# Side-chain changes in a nanobody against glucose-inhibited division protein B

The target is glucose-inhibited division protein B from Gammaproteobacteria.

Target sequence: MKPLLAAALCTLLLTACGTNSGVVTLETLVDMQNEYHGERVATRGVVRTFEKPRHYWIEDDKLNRVALQPEDQLPALVGRTVRVVGTFSYTPSTGRIITIEQMELEL

Starting nanobody, numbered sequentially along the chain: QVQLQESGGGLVQAGGSLRLSCAASGGSGDIALMAWFRQAPGKAREFAAGIVSIGGATDYEDSVKGRFTISRDNAKNTMYLQMNSLKPEDTAVYYCAANTRYDIPRVDEQEGIQYWGKGTQVTVSS

In silico complex, binder last:
Amino acid sequence: MKPLLAAALCTLLLTACGTNSGVVTLETLVDMQNEYHGERVATRGVVRTFEKPRHYWIEDDKLNRVALQPEDQLPALVGRTVRVVGTFSYTPSTGRIITIEQMELEL
Amino acid sequence: QVQLQESGGGLVQAGGSLRLSCAASGGSGDIALMAWFRQAPGKAREFAAGIVSIGGATDYEDSVKGRFTISRDNAKNTMYLQMNSLKPEDTAVYYCAANTRYDIPRVDEQEGIQYWGKGTQVTVSS
Repeated sequence: MKPLLAAALCTLLLTACGTNSGVVTLETLVDMQNEYHGERVATRGVVRTFEKPRHYWIEDDKLNRVALQPEDQLPALVGRTVRVVGTFSYTPSTGRIITIEQMELEL
Repeated sequence: QVQLQESGGGLVQAGGSLRLSCAASGGSGDIALMAWFRQAPGKAREFAAGIVSIGGATDYEDSVKGRFTISRDNAKNTMYLQMNSLKPEDTAVYYCAANTRYDIPRVDEQEGIQYWGKGTQVTVSS
């Protein structure tokens, strides 16, 4: 049974580690938001903002969106593509949020 | 086409509470922002509270801050307004408003709102 569990872990790794650079798309995060809740993820998108209420998110070309927090480094990045690593959360009341651990500008 | 249905209005004594609901139906995809506007008798319609679909950000008109709480259940596509410590000047028709995109810079810009509900009456007696 341990070999089957190891094979299942390899199969589960195909869902996370078998993808390209280990980056999960915003589309996947939106489609599977309950399954990614509480998980540390790496993703990418274009930084966007709204004035009132002030908030920041990343989005893709299909308008899949995840909010980013904290916001202190985000104003300078509006309109730019970033790669973000952090904890993904979803609740019915707050929607999708990544709490940023690492963020890099993508060229 | 998004349809918005308000409920929870009614008559309440000053100091009382009401909870308004706005259910959204008929559209596909996310509703990016939702808001409550209100129109008192003989006055222009004005912004009361707004909320975004992700990140939990909210905003309130100054006259309702601390008394009203806007919230949202994204799974039910429903917005709520908890109204506490109600005053006679809160008497108005309350309208649900929504946009499917962030194509306006502020939620209180009512000319840019895509969808409106029919409104629900709130009457606060002294």

All structures and binding outcomes here come from computation, and none has been measured.

## Step 1: Aspartate in place of Arg106

Aspartate in place of Arg106, in CDR3, is predicted to improve binding. The arginine lies against the target's Lys52, putting two positive charges together, whereas the aspartate only grazes the target's Phe50. Relief of that repulsion probably outweighs the lost packing between binder Asp59 and the same lysine. This design becomes the parent, the best so far, on which further changes are made.

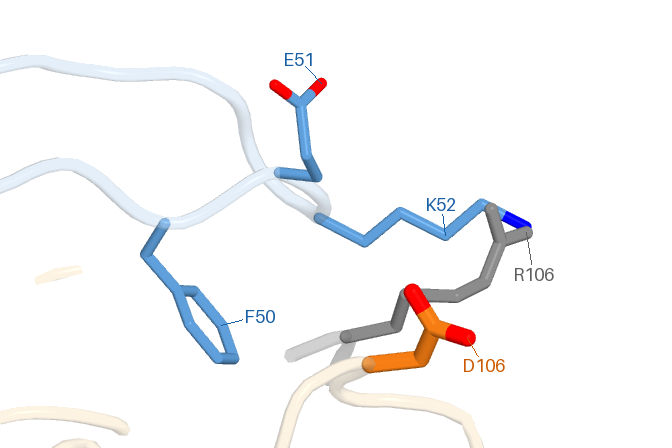
Aspartate in place of Arg106, with the old side chain gray, the new one orange, and target Phe50, Glu51 and Lys52 blue. Only one of the repeated predictions is pictured each time, with dashes for its possible hydrogen bonds; the text goes by what most predictions agree on, which may be fewer bonds.

## Step 2: Leucine in place of Ala32, valine in place of Ile54

With leucine in place of Ala32 in CDR1 and valine in place of Ile54 in CDR2, predicted binding is weaker. The leucine reaches target Trp57 and Arg65, while the valine gives up target Trp57 and Gly95. Binder Tyr102 also leaves target Phe50 and His55, and new hydrogen bonds to target Arg48 and Arg65 apparently do not compensate. The pair alone cannot tell us which change is responsible, and neither is kept.

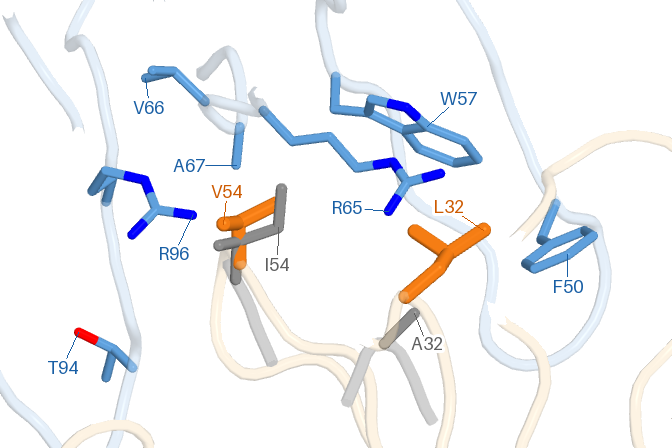
Leucine in place of Ala32 and valine in place of Ile54, with target residues including Trp57, Arg65 and Arg96.

## Step 3: Leucine in place of Ser53, isoleucine in place of Ala57

Putting leucine in place of Ser53 and isoleucine in place of Ala57, both in CDR2, is expected to reduce affinity sharply. In the parent, the serine skims target Thr94 and Gly95, and the alanine rests on target His55. The variant cannot be placed reliably on the target. One or both larger side chains may not fit, but there are no contacts to check this against.

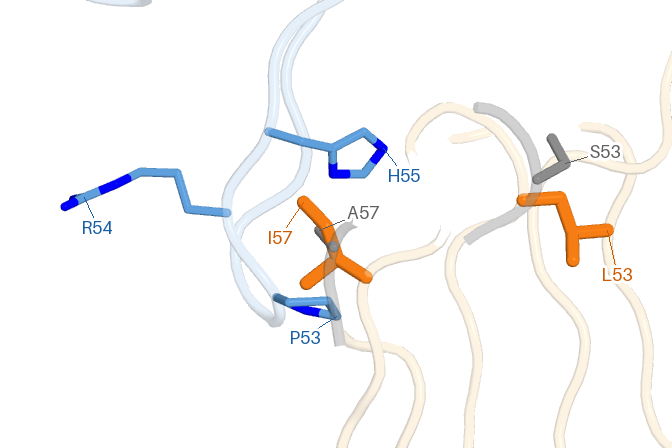
Leucine in place of Ser53 and isoleucine in place of Ala57, with target Pro53, Arg54 and His55.

## Step 4: Valine in place of Ile54

On its own, valine in place of Ile54 is predicted to impair binding. The isoleucine nestles among target Trp57, Arg65, Val66, Ala67, Gly95 and Arg96. Valine, one carbon shorter, retains only Arg65, Ala67 and Arg96 from that patch. Poorer filling is the likely cost, even though binder Thr100 gains a backbone hydrogen bond to target Arg65. The parent stays as it is.

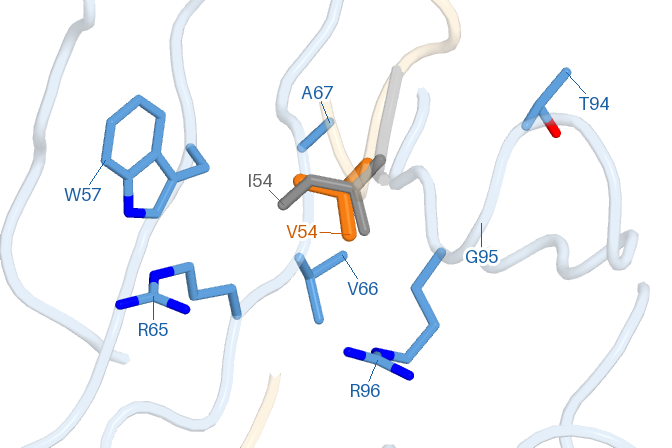
Valine in place of Ile54, among target residues including Trp57, Arg65, Ala67 and Arg96.

## Step 5: Aspartate in place of Ile54

Predicted binding is reduced with aspartate in place of Ile54. The carboxylate forms a salt bridge with target Arg65, but the isoleucine's broad packing disappears and the nanobody shifts. Binder Leu33 comes off target Phe50, binder Tyr102 loses its hydrogen bond to target His55, and binder Asp108 loses its salt bridge to target Lys52. Despite the neighboring arginines, this site seems to prefer a hydrophobic side chain.

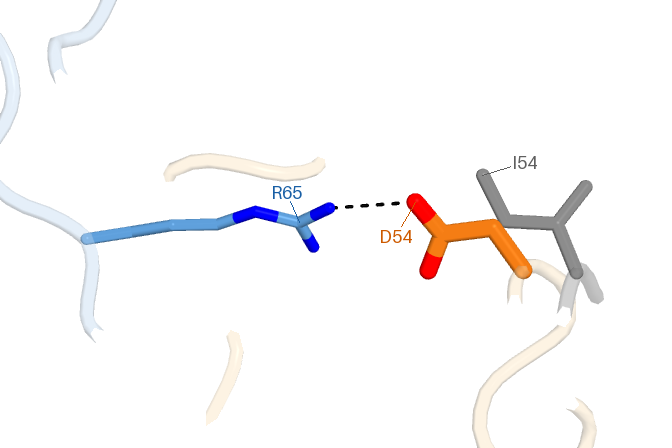
Aspartate in place of Ile54 beside target Arg65, with the old binder laid onto the new pose.

## Step 6: Serine in place of Asp30

Serine in place of Asp30, in CDR1, is expected to reduce affinity greatly. The aspartate makes a salt bridge with target Arg96, while the neutral serine merely brushes target Arg65. Binder Asp59 also slips off target Pro53, and binder Thr100 gains a backbone hydrogen bond to target Arg65. The missing charge pair is the simplest explanation, and the parent keeps its aspartate.

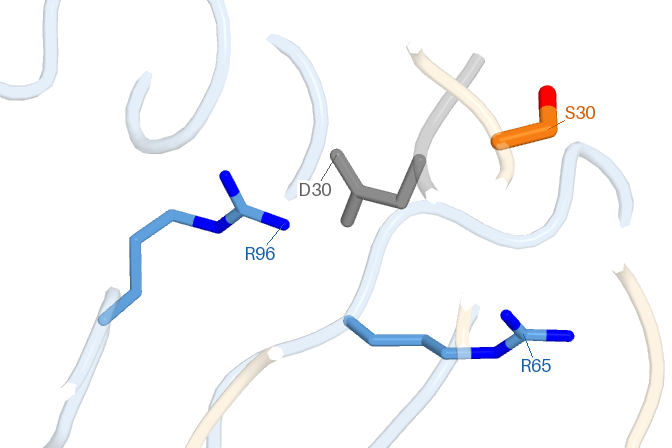
Serine in place of Asp30, with target Arg65 and Arg96.

## Step 7: Valine in place of Gly56

With valine in place of Gly56, in CDR2, predicted binding is much weaker. The valine packs against target Thr94, which the glycine hardly reaches, but neighboring binder Gly55 loses its backbone hydrogen bond to target Gln69. A branched residue restricts the backbone far more than glycine does, so the added contact may come at the expense of the loop's shape.

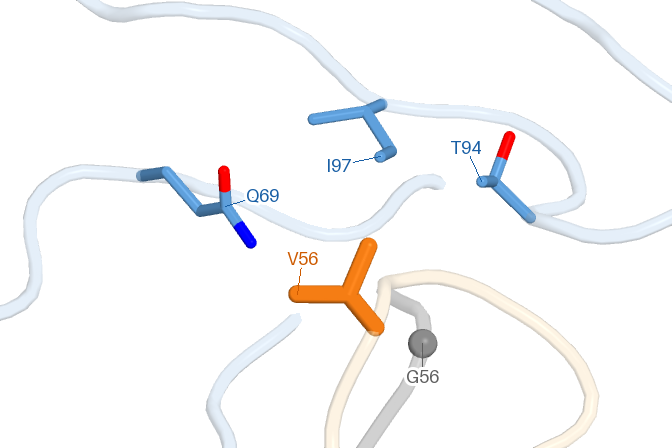
Valine in place of Gly56, with target Gln69, Thr94 and Ile97.

## Step 8: Serine in place of Gly56, proline in place of Tyr102

Serine in place of Gly56, together with proline in place of Tyr102 in CDR3, is predicted to impair binding severely. The tyrosine lies against target Phe50, His55, Trp57 and Arg65 and hydrogen-bonds to the histidine. Proline keeps only the arginine contact. The serine lightly touches target Gln69, and binder Gly55 again loses its bond to that residue. Either the missing ring or the altered CDR2 could be costly, and their shares cannot be separated. Both changes are dropped.

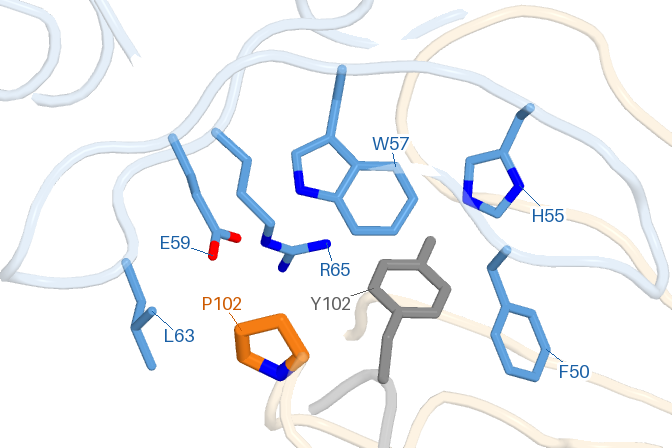
Proline in place of Tyr102, with target residues including Phe50, His55, Trp57 and Arg65.

## Step 9: Arginine in place of Leu33

Arginine in place of Leu33, in CDR1, is expected to reduce affinity. The leucine makes a hydrophobic contact with target Phe50. The arginine instead meets target Pro53 and His55, with the nanobody docked differently. A long, charged side chain probably suits the original spot poorly, and the leucine stays.

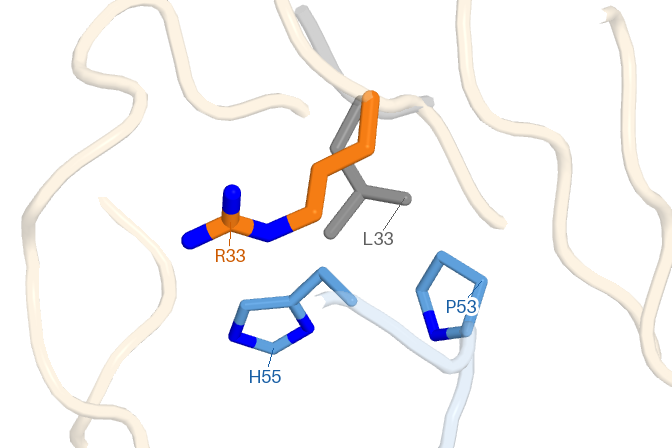
Arginine in place of Leu33 near target Pro53 and His55, with the old binder laid onto the new pose.

## Step 10: Valine in place of Ile54, lysine in place of Thr100

When valine in place of Ile54 is combined with lysine in place of Thr100, in CDR3, predicted binding is stronger. The valine again covers only target Arg65, Ala67 and Arg96. The lysine makes a backbone hydrogen bond to target Arg65, which the parent's threonine scarcely touches. Elsewhere, binder Asp59 returns to target Lys52 and binder Ile104 settles on target Phe50.

Only the lysine distinguishes this design from that of step 4, so it accounts for the gain, at least alongside valine. The backbone bond cannot be the whole reason, since threonine makes it in step 4 too. The extra packing elsewhere may matter more. Both changes pass into the new parent.

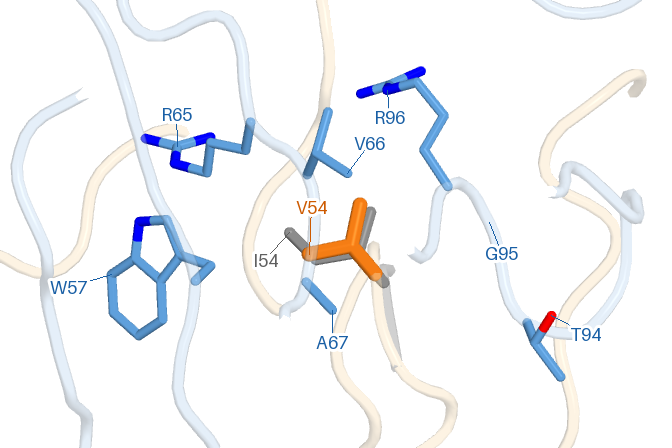
Valine in place of Ile54, with target residues including Arg65, Ala67 and Arg96.

## Step 11: Leucine in place of both Ala32 and Val107

Predicted binding is greatly reduced with leucine in place of Ala32 and leucine in place of Val107, in CDR3. The parent's valine rests on target Lys52 and Pro53 and pairs with the lysine through a main-chain hydrogen bond. Binder Leu107 adds target Phe50 but lacks that bond. Binder Leu32 presses on target Trp57 and Arg65, and binder Tyr102 parts from target His55. The added bulk seems to displace useful interactions, and the pair is not kept.

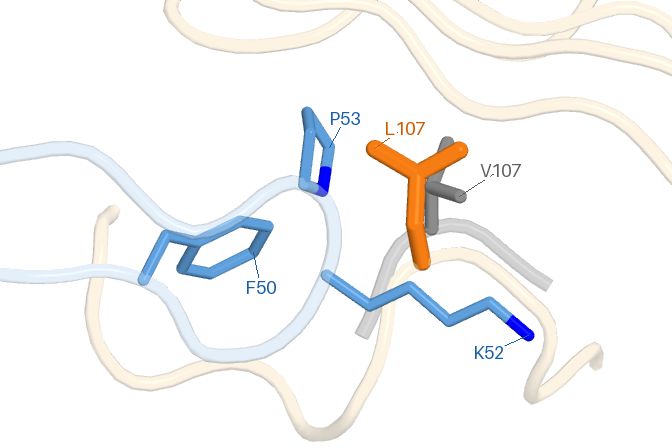
Leucine in place of Val107, with target Phe50, Lys52 and Pro53.

## Step 12: Leucine in place of Ala32

Taken alone, leucine in place of Ala32 is predicted to impair binding. Where the alanine just grazes target Arg65, leucine packs against it and target Trp57. Binder Arg101 loses target Leu63, while binder Tyr102 leaves target Phe50 and swaps its hydrogen bond from target His55 to target Arg48.

Every variant with this leucine breaks the tyrosine's bond to the histidine, which suggests crowding around the ring. The penalty is smaller than in step 11, so binder Leu107 probably adds a cost of its own there.

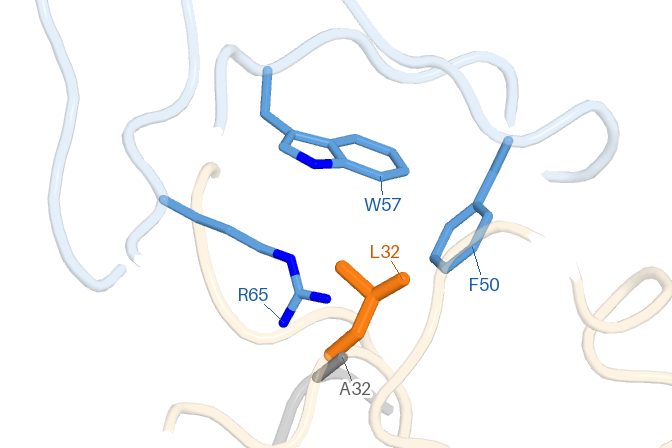
Leucine in place of Ala32, with target Phe50, Trp57 and Arg65.

## Step 13: Serine in place of Asp30

In the current parent, serine in place of Asp30 is expected to reduce affinity. The salt bridge to target Arg96 gives way to a backbone hydrogen bond with target Arg65, and binder Ala57 picks up target Pro53. The drop is less severe than in step 6, but both results point to the value of the negative charge.

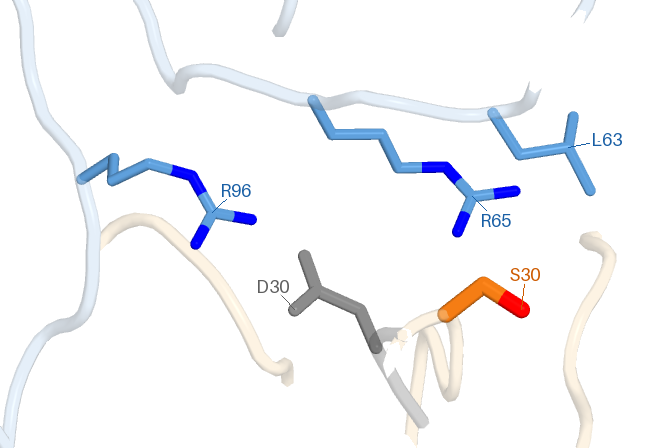
Serine in place of Asp30, with target Leu63, Arg65 and Arg96.

## Step 14: Phenylalanine in place of Ile104

With phenylalanine in place of Ile104, in CDR3, predicted binding is weaker. The isoleucine packs against target Phe50, but the new ring makes only glancing contact. Aromatic rings pair well only at suitable distances and angles, which this loop may not allow. Binder Ala57 gains target Pro53, evidently too little to compensate.

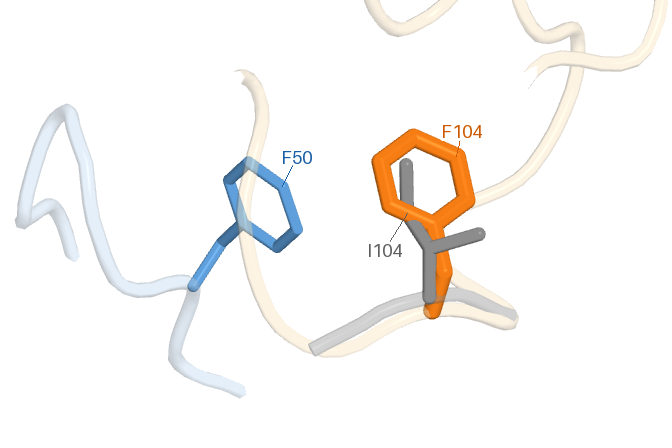
Phenylalanine in place of Ile104, with target Phe50.

## Step 15: Threonine in place of Ile104, aspartate in place of Glu109

Threonine in place of Ile104 and aspartate in place of Glu109, both in CDR3, are together predicted to impair binding. The smaller, more polar threonine hardly reaches target Phe50, and neither acid at binder position 109 holds a steady contact. Lost packing would fit with step 14, though an indirect effect of the aspartate cannot be excluded. The parent is unchanged.

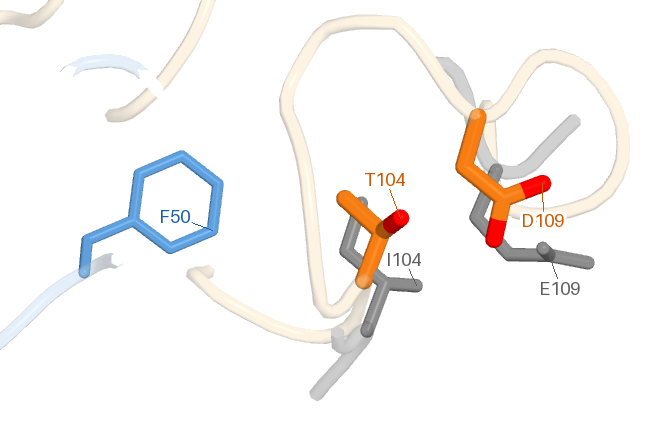
Threonine in place of Ile104 and aspartate in place of Glu109, with target Phe50.

## Step 16: Leucine in place of Gly55

Leucine in place of Gly55, in CDR2, is expected to reduce affinity markedly. The glycine shares a main-chain hydrogen bond with target Thr94, and with leucine no dependable binding arrangement emerges. Such a close approach plausibly leaves no room for a large side chain, or needs a backbone conformation that favors glycine.

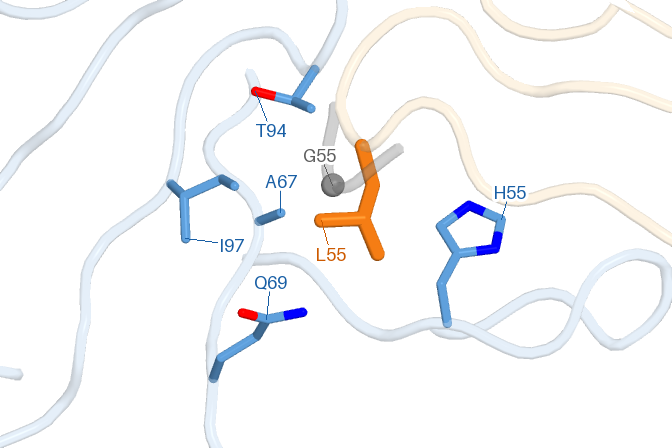
Leucine in place of Gly55, with target residues including Gln69, Thr94 and Ile97.

## Step 17: Proline in place of Val54

Predicted binding is far weaker with proline in place of Val54. Proline keeps the valine's contacts with target Arg65, Ala67 and Arg96 and adds target Val66, so local packing does not explain the result. Other contacts rearrange, with binder Ala57 moving from target His55 to Pro53 and binder Val107 no longer packing against target Lys52. The rigid ring may distort CDR2, and the change is not kept.

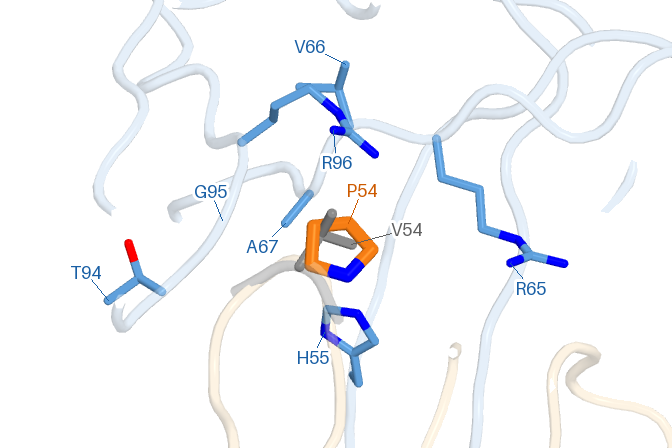
Proline in place of Val54, with target residues including Arg65, Val66, Ala67 and Arg96.

## The resulting design

The best design is the parent from step 10, with valine in place of Ile54, lysine in place of Thr100 and aspartate in place of Arg106. Its predicted binding is much stronger than that of the starting nanobody, and its interface is modelled with confidence.

Final sequence: QVQLQESGGGLVQAGGSLRLSCAASGGSGDIALMAWFRQAPGKAREFAAGIVSVGGATDYEDSVKGRFTISRDNAKNTMYLQMNSLKPEDTAVYYCAANKRYDIPDVDEQEGIQYWGKGTQVTVSS

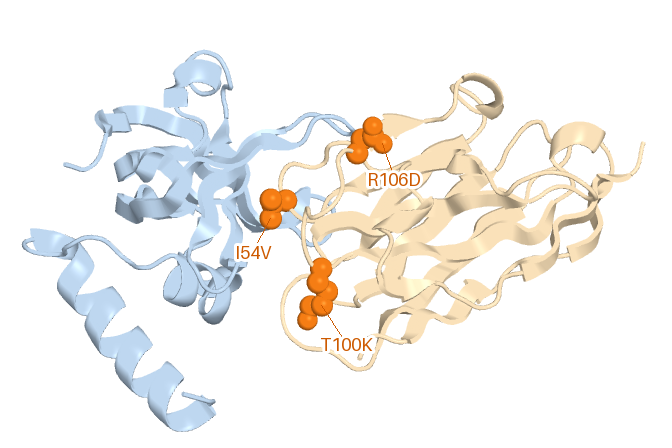
The whole final complex, with the target pale blue, the binder pale orange and the side chains that differ from the start as orange spheres.

## What this target wants from a binder

The predictions favor acidic side chains facing the target's Arg96 and Lys52. Binder Asp30 pairs with the arginine and binder Asp108 with the lysine, near which aspartate does better than arginine at binder position 106.

They also favor hydrophobic cover for target Phe50, His55 and Trp57. Binder Tyr102 spans these rings and hydrogen-bonds to the histidine, while the aliphatic binder residues Leu33 and Ile104 lie against the phenylalanine. Binder position 54 calls for a branched aliphatic residue against target Arg65, Ala67 and Arg96. Isoleucine does better than valine when binder position 100 is threonine, and valine comes out ahead only in combination with lysine there.

The predictions argue against replacing the binder's Gly55 or Gly56, putting aspartate or proline at position 54, or adding bulk at Ala32, at Val107, or at Ser53 and Ala57 together. On this surface, a larger side chain often gains a contact while an existing hydrogen bond is lost, and predicted binding suffers.